Residue changes in a 69-residue minibinder against Endodeoxyribonuclease 1

The target was Endodeoxyribonuclease 1, and the binder was a 69-residue minibinder.

Target sequence: MSRNKFEAAFAKSNPHFEYETKKFPYLVTHTYTPDFINPSTGQIFETKGRFTSADRSKHLAIKSQHPELDITLVFQRPQNKIRKGSKTSYADWCDKYGIKWMDGSKI

Starting binder sequence: RLYDMELRHLNILERDGKWTVHIVASYVSIADPGEDEGFLVIPRTFDTEADAEAYEKAFLAALRDYVNQ

Computed backbone of the complex, before any changes:
Amino acid sequence: MSRNKFEAAFAKSNPHFEYETKKFPYLVTHTYTPDFINPSTGQIFETKGRFTSADRSKHLAIKSQHPELDITLVFQRPQNKIRKGSKTSYADWCDKYGIKWMDGSKI
Amino acid sequence: RLYDMELRHLNILERDGKWTVHIVASYVSIADPGEDEGFLVIPRTFDTEADAEAYEKAFLAALRDYVNQ
């Protein structure tokens, strides 16, 4: 039920309270600052060691909202899986969603 | 319901006199969460800001109802 000792104590004192039963979407504005820009071409290079779900949703939003940006993700380990037990590598995921990537280990 | 869903990003942008609602939401299968997951990616364009805002409101309401089933 609870995630930590303090939360557990509160739940024990209030046994009629509902726990994690409802969801409410909310909005947050974010600003994207590219890691690297080639000034001669305008190409953006974004280096990644890990490529989390938050990273993936972020780049989908950027691609949708700013389609003119020329972004390539530079993976340290493009063969790594998007989550434990997945068959989908970082590279596979990028190919599926049309996001450019390169193998940063070959630098 | 078949999926858990989370709103990740939503924005409304004006370009060349048109208004586009941009949405990213994650989905994960409740029955098979390791294999069946992904992102819903919506751009939807409208002639007016009012229509884009109405779509945003309707989407948020529908998502809230869906995830609380």
């Amino acid at each position: 039920m609870s995630r930590n000792k303090f939360e557990a104590a509160f739940a024990k004192s209030n046994p009629h309270f509902e726990y994690e039963t409802k969801k409410f979407p909310y909005l947050v504005t974010h600003t994207y600052t590219p890691d690297f820009i080639n000034p001669s071409t305008g190409q953006i290079f974004e280096t990644k060691g890990r490529f989390t779900s938050a990273d993936r949703s972020k780049h989908l939003a950027i691609k949708s909202q700013h389609p003119e940006l020329d972004i390539t993700l530079v993976f340290q380990r493009p063969q790594n899986k998007i989550r434990k037990g997945s068959k989908t590598s970082y590279a596979d995921w990028c190919d599926k969603y049309g996001i450019k990537w390169m193998d940063g280990s070959k630098i | 319901r078949l999926y858990d869903m989370e709103l990740r990003h939503l924005n409304i942008l004006e370009r060349d006199g048109k208004w586009t609602v941009h949405i990213v939401a994650s989905y994960v299968s409740i029955a098979d969460p390791g294999e069946d997951e992904g992102f819903l990616v919506i751009p939807r364009t409208f002639d007016t800001e009012a229509d884009a805002e109405a779509y945003e409101k309707a989407f948020l309401a529908a998502l809230r109802d869906y995830v609380n089933q």

Every structure, contact and binding effect described here was inferred by computation, and none was observed in an experiment.

The first mutant carried R8Y and L10I on strand 1 and P33Q in a loop, and was compared with the starting design, which served as the reference. Together the mutations were expected to hurt binding badly, so the reference was kept. In it, the binder's Arg8 hydrogen-bonded to the side chains of target Ser53 and Ser57 and to the backbone of Ser53, while Leu10 lay against target Leu27. Pro33 had no steady contact. The mutant could not be placed reliably on the target. Tyrosine lacks arginine's charge and has fewer hydrogen-bonding groups, which may have mattered, but the three changes were not separated.

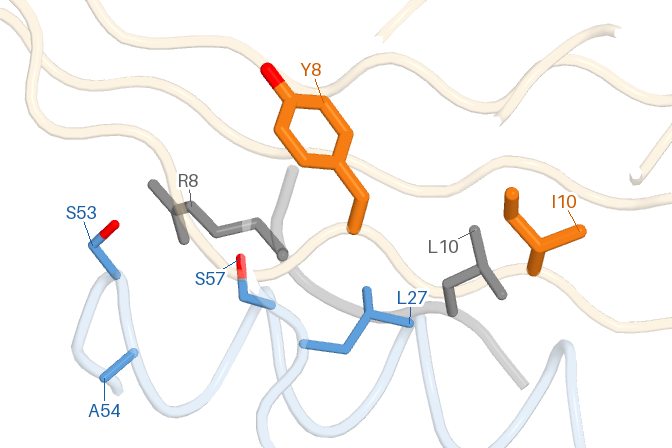
Close-up of R8Y and L10I, with the old side chains in gray, the new ones in orange and target residues Leu27, Ser53, Ala54 and Ser57 in blue. Only one of the repeated predictions is pictured each time, with dashes for its possible hydrogen bonds; the discussion ignores those that don't recur across predictions.

The next mutant combined L7Y and H9S on strand 1, V24N on strand 2 and R64L on helix 1. This set, too, was expected to hurt severely, and the reference stood. Binder Val24 had rested against target Ser57, Leu60 and Ala61, and His9 had hydrogen-bonded to Ser57 while touching Lys58 and Ala61. Leu7 and Arg64 had both touched Pro25. No trustworthy arrangement emerged for the mutant. One plausible factor was the polar asparagine replacing valine beside Leu60 and Ala61, though any of the four could have contributed.

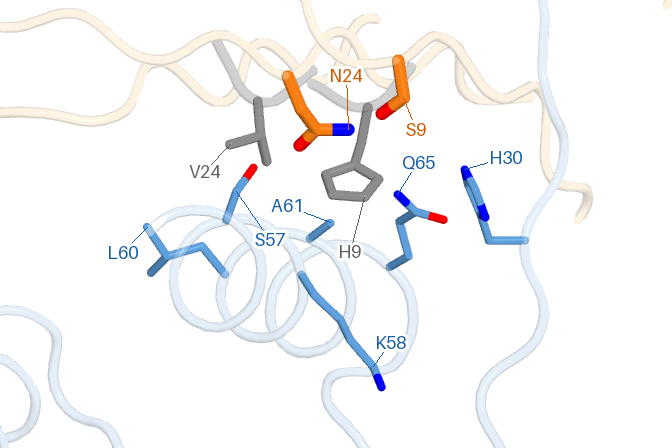
Close-up of V24N and H9S beside target residues His30, Ser57, Lys58, Leu60, Ala61 and Gln65.

R1K was then tested alone, at the loop residue that begins the binder. It was expected neither to help nor to hurt noticeably, and Arg1 was retained. Arginine and lysine are both positively charged, and each sat near target Lys23, a like charge, so the unfavorable pairing probably persisted. Binder Leu7 also lost its contact with Pro25, without a visible cost.

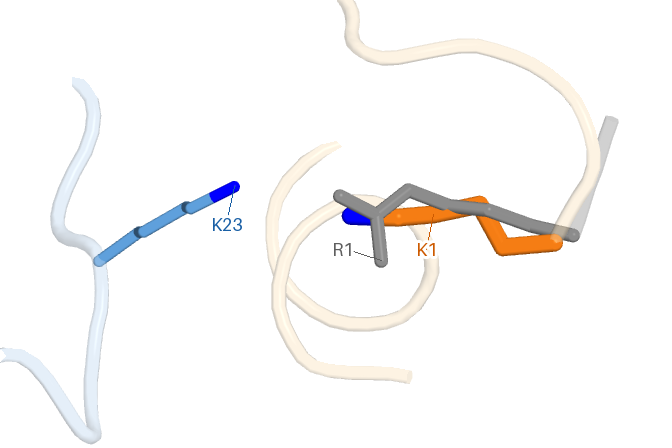
Close-up of R1K near target residue Lys23.

R15N on strand 1, H22Y on strand 2 and E35W in a loop came next. As a group they were expected to be very damaging, and none was carried forward. Binder Arg15 had formed a salt bridge with target Glu68, His22 had hydrogen-bonded to Ser64 and lain against Gln65, and Glu35 had made only marginal contact with Arg83. The mutant's own pose was too uncertain to interpret. Neutral asparagine could not have kept the salt bridge, which may explain part of the loss.

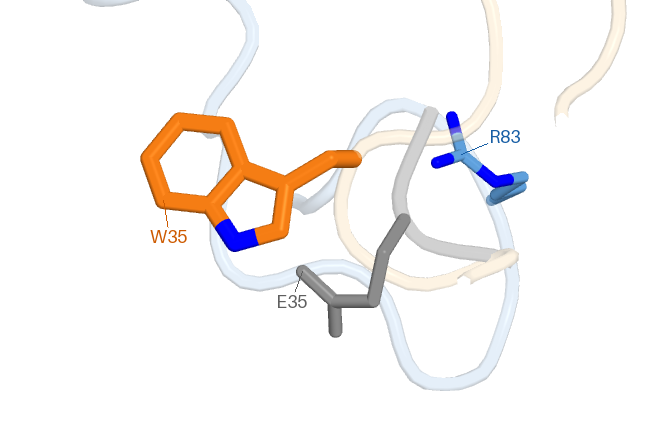
Close-up of E35W, with the mutant laid onto the earlier design's pose, near target residue Arg83.

Another mutant paired L7F and R15H on strand 1 with E37A in a loop. The combination was expected to hurt a great deal, leaving the reference unchanged. In that design, binder Glu37 made a salt bridge with target Arg83, Arg15 made one with Glu68, and Leu7 touched Pro25. The model did not settle on a binding arrangement for the mutant. Alanine has no charge to offer Arg83, a likely contributor, but the separate effects remained unknown.

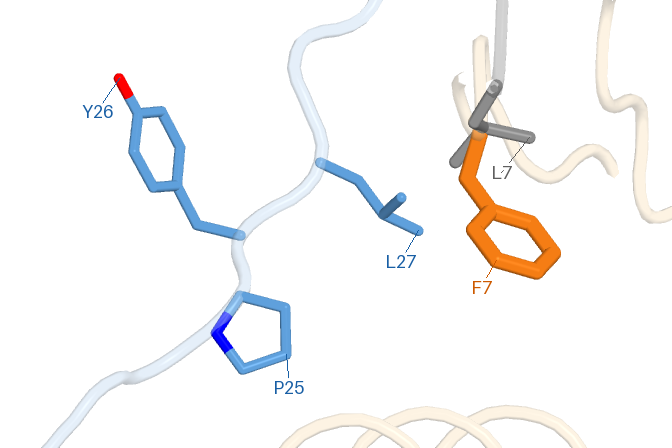
Close-up of L7F with target residues Pro25, Tyr26 and Leu27.

The following mutant held R15E on strand 1, H22R on strand 2 and L60F on helix 1. It was expected to bind much more poorly than the reference, which was retained. R15E reversed the charge facing target Glu68, so repulsion probably replaced attraction there. H22R altered the residue that had contacted Ser64 and Gln65, whereas Leu60 had no steady target contact at this stage. With no dependable pose, the contributions could not be divided.

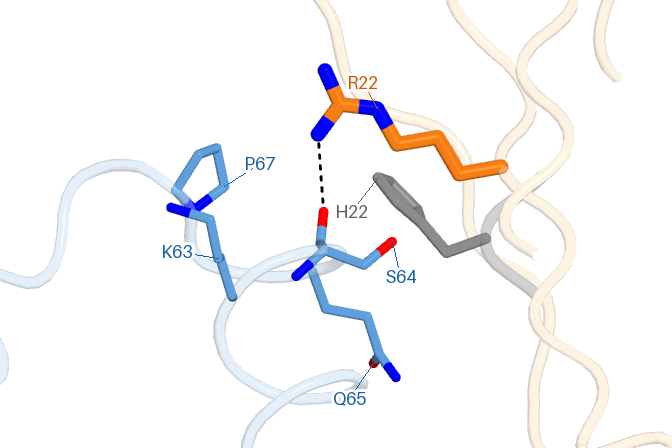
Close-up of H22R among target residues Lys63, Ser64, Gln65 and Pro67.

Four mutations were then combined: R8K and R15K on strand 1, and E56N and N68K on helix 1. They were expected to hurt, though less drastically than the preceding set, and were discarded. R8K and R15K preserved positive charge, but lysine has fewer hydrogen-bonding groups than arginine. N68K placed a positive charge where Asn68 had met target Lys22 and Lys23, making repulsion a reasonable suspicion. The mutant's contacts could not be read with confidence, so this stayed a suspicion.

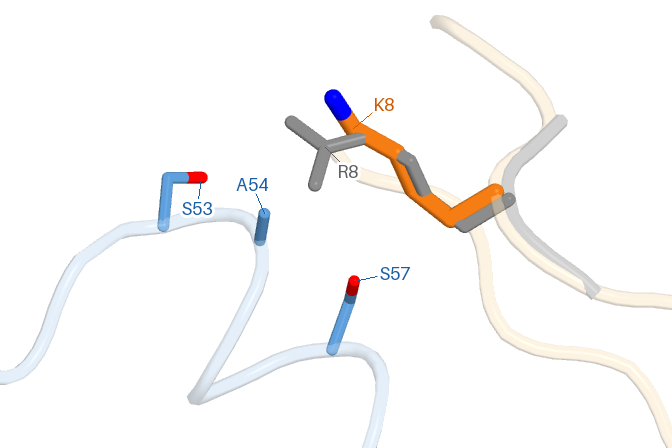
Close-up of R8K with target residues Ser53, Ala54 and Ser57.

E56I was a single mutation on helix 1. It was expected to help clearly, and it became part of the new reference. Glu56 had only grazed target Leu27, and Ile56 made no steady contact of its own. Elsewhere, binder Asp36 gained a salt bridge with Arg83, a hydrogen bond with Ser86 and contact with Ile82, while Glu37 lost its salt bridge with Arg83 and Arg64 its contact with Pro25. Removing a charge near a nonpolar residue may have helped, but the contacts did not show how the change at position 56 led to the others.

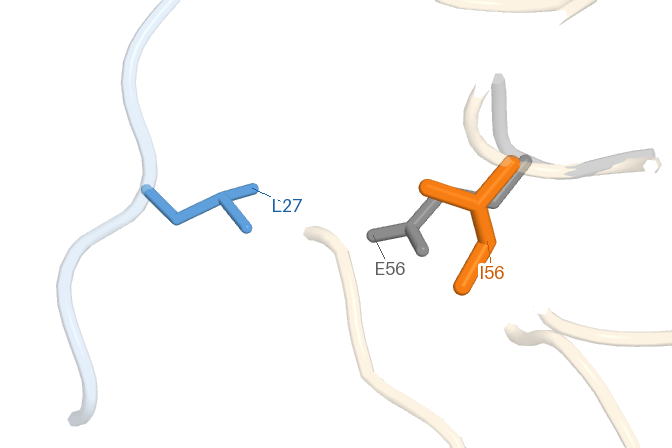
Close-up of E56I near target residue Leu27.

Against that reference, the next mutant carried G34P in a loop, F39W on strand 3, and L63V and R64A on helix 1. It was expected to hurt, and the reference remained in place. Pro34 kept its backbone hydrogen bond to target Arg83. Trp39 still lay against Ser57, Leu60, Trp93 and Tyr97 but no longer against Arg56, and the weak contacts of Leu63 and Arg64 around Pro25 disappeared. The larger tryptophan may have fitted less well than phenylalanine, although the helix changes could equally have been responsible.

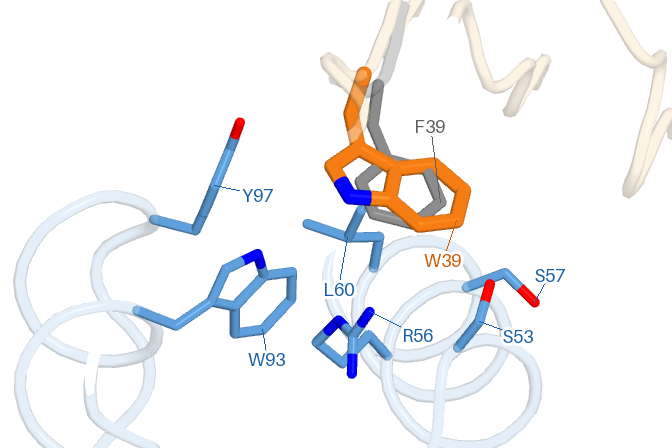
Close-up of F39W surrounded by target residues Ser53, Arg56, Ser57, Leu60, Trp93 and Tyr97.

H9N on strand 1 was joined by E53Q and V67Q on helix 1. This mutant was expected to help, and all three mutations entered the reference. His9 had contacted target Ser57, Lys58 and Ala61; Asn9 kept only the contact with Ala61 but gained a hydrogen bond to Gln65. Gln67 still touched Lys23, and position 53 made no steady contact before or after. Binder Glu6 also took over from Asp4 as the salt-bridge partner of Lys23. The smaller polar asparagine may have suited the surface near Gln65, but the benefit could not be assigned to it alone.

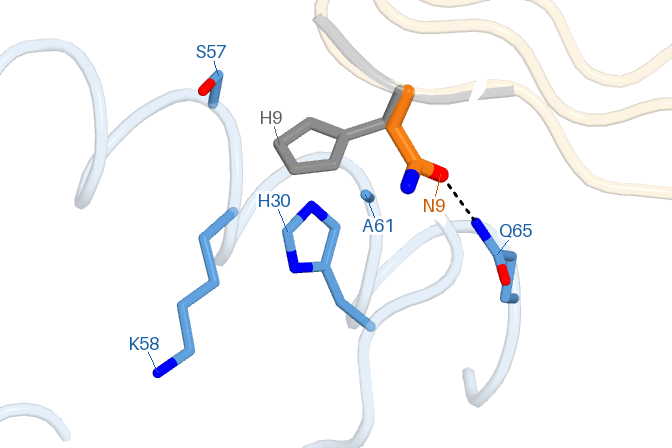
Close-up of H9N with target residues His30, Ser57, Lys58, Ala61 and Gln65.

The next mutant brought together L13R on strand 1, V24L on strand 2, and E35D and P43E in loops. It was expected to hurt profoundly, and the reference was unchanged. Some contacts were gained: Arg13 hydrogen-bonded to the backbone of target Gln65, Asp35 made a backbone hydrogen bond to Arg83, and Glu43 hydrogen-bonded to Ser64. Leu24, however, lost Ala61, and binder Val41 lost Leu60. The loss of nonpolar contact may have outweighed the new polar ones.

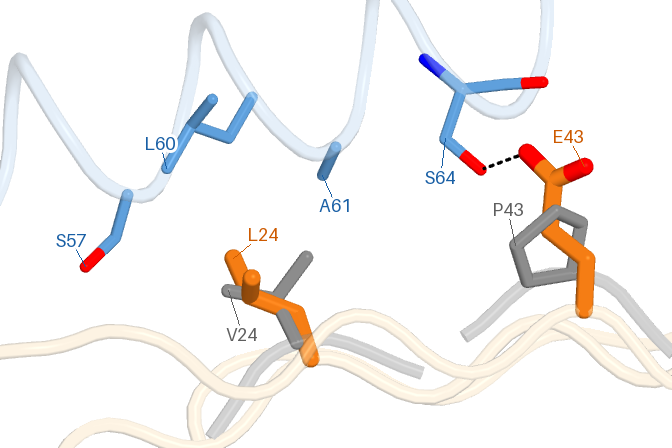
Close-up of V24L and P43E near target residues Ser57, Leu60, Ala61 and Ser64.

L10M on strand 1, A25L on strand 2, I42L in a loop and R64S on helix 1 were introduced together. They were expected to help, and all four were carried forward. Met10 kept the contact with target Leu27, and Ser64 kept Pro25 while giving up Phe24. Neither residue at position 25 made a steady contact, and Leu42 lost only a faint touch on Ser64. Binder Leu60 now lay against Pro25 and Leu27, and Phe39 regained a backbone hydrogen bond to Tyr97. The added nonpolar contact from Leu60 may have contributed, but no single mutation could be credited.

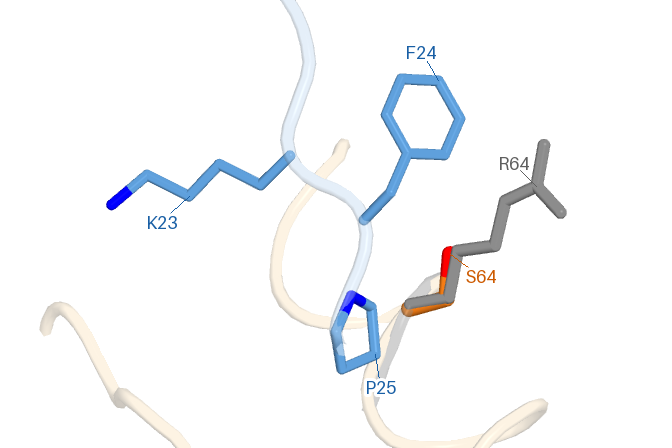
Close-up of R64S with target residues Lys23, Phe24 and Pro25.

M10V on strand 1, D36G in a loop, G38W on strand 3 and N68S on helix 1 formed the next mutant. It was expected to hurt strongly, so the reference persisted. Val10 still touched target Leu27, and Trp38 gained contacts with Thr88, Trp93, Lys96 and Tyr97. Gly36, by contrast, kept only a marginal contact with Arg83, losing the salt bridge and the hydrogen bonds to Ser86 and Thr88, while Ser68 lost Lys22 and Lys23. Glycine has no side chain to replace those of aspartate, a probable part of the deficit.

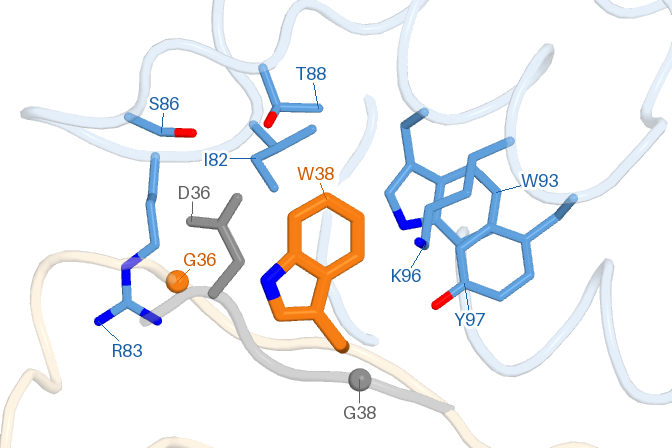
Close-up of D36G and G38W with target residues Ile82, Arg83, Ser86, Thr88, Trp93, Lys96 and Tyr97.

Next came E6Q and L7F on strand 1, D36L in a loop and L60I on helix 1. The set was expected to be highly detrimental and was rejected. The reference had salt bridges from binder Glu6 to target Lys23 and from Asp36 to Arg83, and contacts from Leu60 to Pro25 and Leu27. Both acidic residues became uncharged, so neither salt bridge could have survived. The predicted placement was unreliable, however, and the four effects stayed entangled.

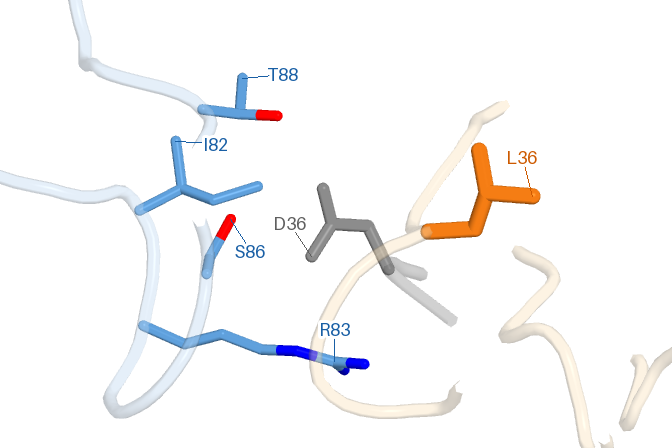
Close-up of D36L near target residues Ile82, Arg83, Ser86 and Thr88.

L13F was made alone on strand 1. It was expected to hurt, and Leu13 was kept. Phe13 still lay against target Gln65, as leucine had, but nearby binder Arg15 lost its salt bridge with Glu68. The bulkier aromatic ring may have disturbed its surroundings.

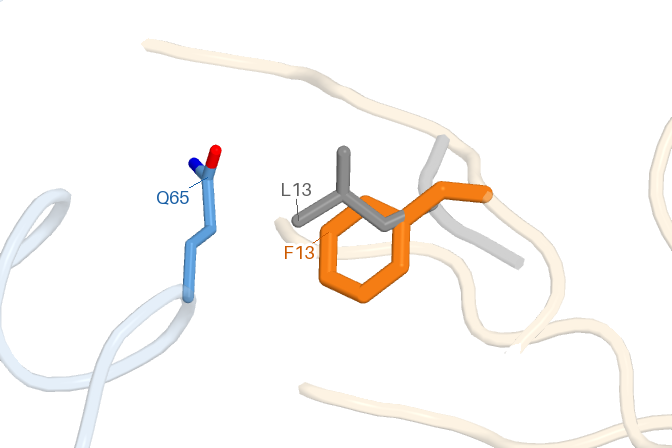
Close-up of L13F beside target residue Gln65.

The next mutant carried E35K in a loop, F39N on strand 3, and L60K and N68Q on helix 1. It was expected to hurt very heavily, and the reference was retained. Binder Phe39 had lain against target Arg56, Ser57, Leu60, Trp93 and Tyr97, and Leu60 against Pro25 and Leu27. F39N and L60K put polar or charged groups at these nonpolar contacts, a likely source of loss. Without a dependable pose, the share due to each mutation was unclear.

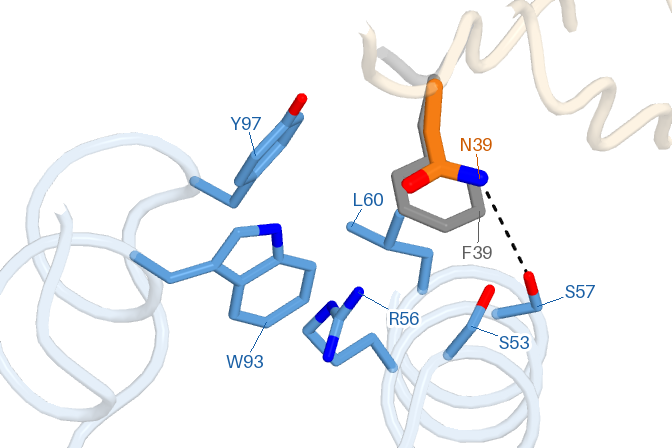
Close-up of F39N with target residues Ser53, Arg56, Ser57, Leu60, Trp93 and Tyr97.

E37Y was tested by itself in the loop before strand 3. It was expected to hurt greatly and was not adopted. In the reference, binder Glu37 hydrogen-bonded to target Ser53 and formed a salt bridge with Arg56; Tyr37 made no steady contact. Tyrosine lacks the negative charge that had paired with Arg56, the probable reason for the loss. A new hydrogen bond from Ser64 to the backbone of Lys23 evidently did not compensate.

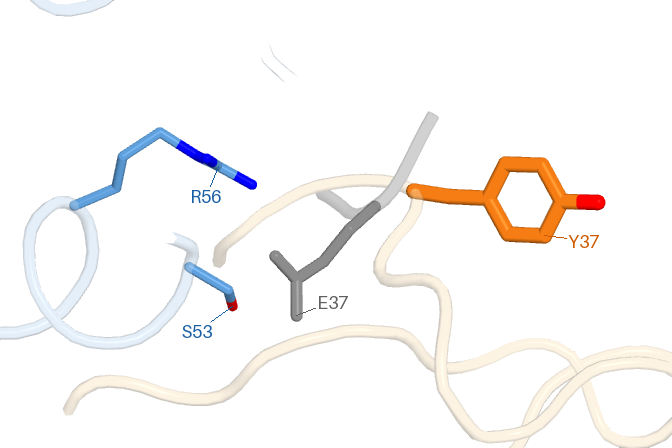
Close-up of E37Y near target residues Ser53 and Arg56.

The best design overall was therefore the reference that had gained E56I, then H9N, E53Q and V67Q, and finally L10M, A25L, I42L and R64S. It was predicted to bind far better than the starting design.

Final binder sequence: RLYDMELRNMNILERDGKWTVHIVLSYVSIADPGEDEGFLVLPRTFDTEADAQAYIKAFLAALSDYQNQ

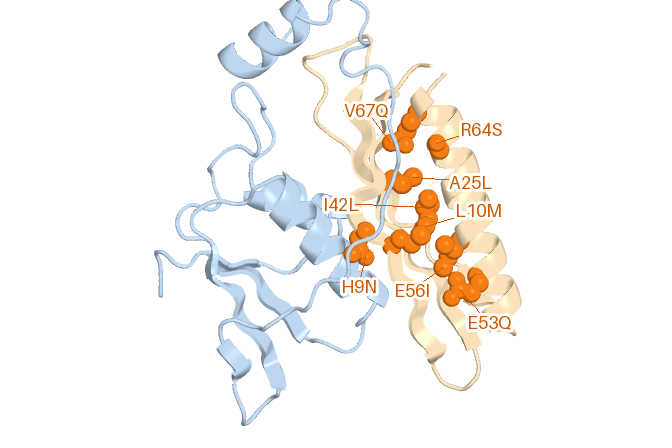
The whole final complex, with the target in pale blue, the binder in pale orange and the side chains that differ from the start shown as orange spheres.

Overall, the predictions favored a binder that matched both the nonpolar and the charged parts of this target. The clearest evidence came from single mutations. Position 37 needed an acidic side chain facing Arg56 and Ser53, position 13 favored leucine over phenylalanine beside Gln65, and position 56 favored isoleucine over glutamate near Leu27. At position 1, arginine and lysine were interchangeable.

Other preferences were less certain because the mutations came in groups. Phenylalanine at 39 and valine at 24 appeared to suit the surface around Ser57 and Leu60, with Trp93 and Tyr97 also lining position 39. Leucine at 60 and methionine at 10 suited the nonpolar patch at Pro25 and Leu27. Arginine at 8 served Ser53, arginine at 15 paired with Glu68, and acidic residues at 6 and 36 paired with Lys23 and Arg83. Histidine at 22 and asparagine at 68 were also best left alone, while position 9 accepted asparagine and position 64 accepted serine within favorable groups. The predictions advised against removing the acid at 37 and, more tentatively, against polar residues at 24 or 39, a lost or reversed charge at 15, and added positive charge near Lys22 and Lys23. New contacts alone were a poor guide, since several mutants gained them and were still expected to bind worse.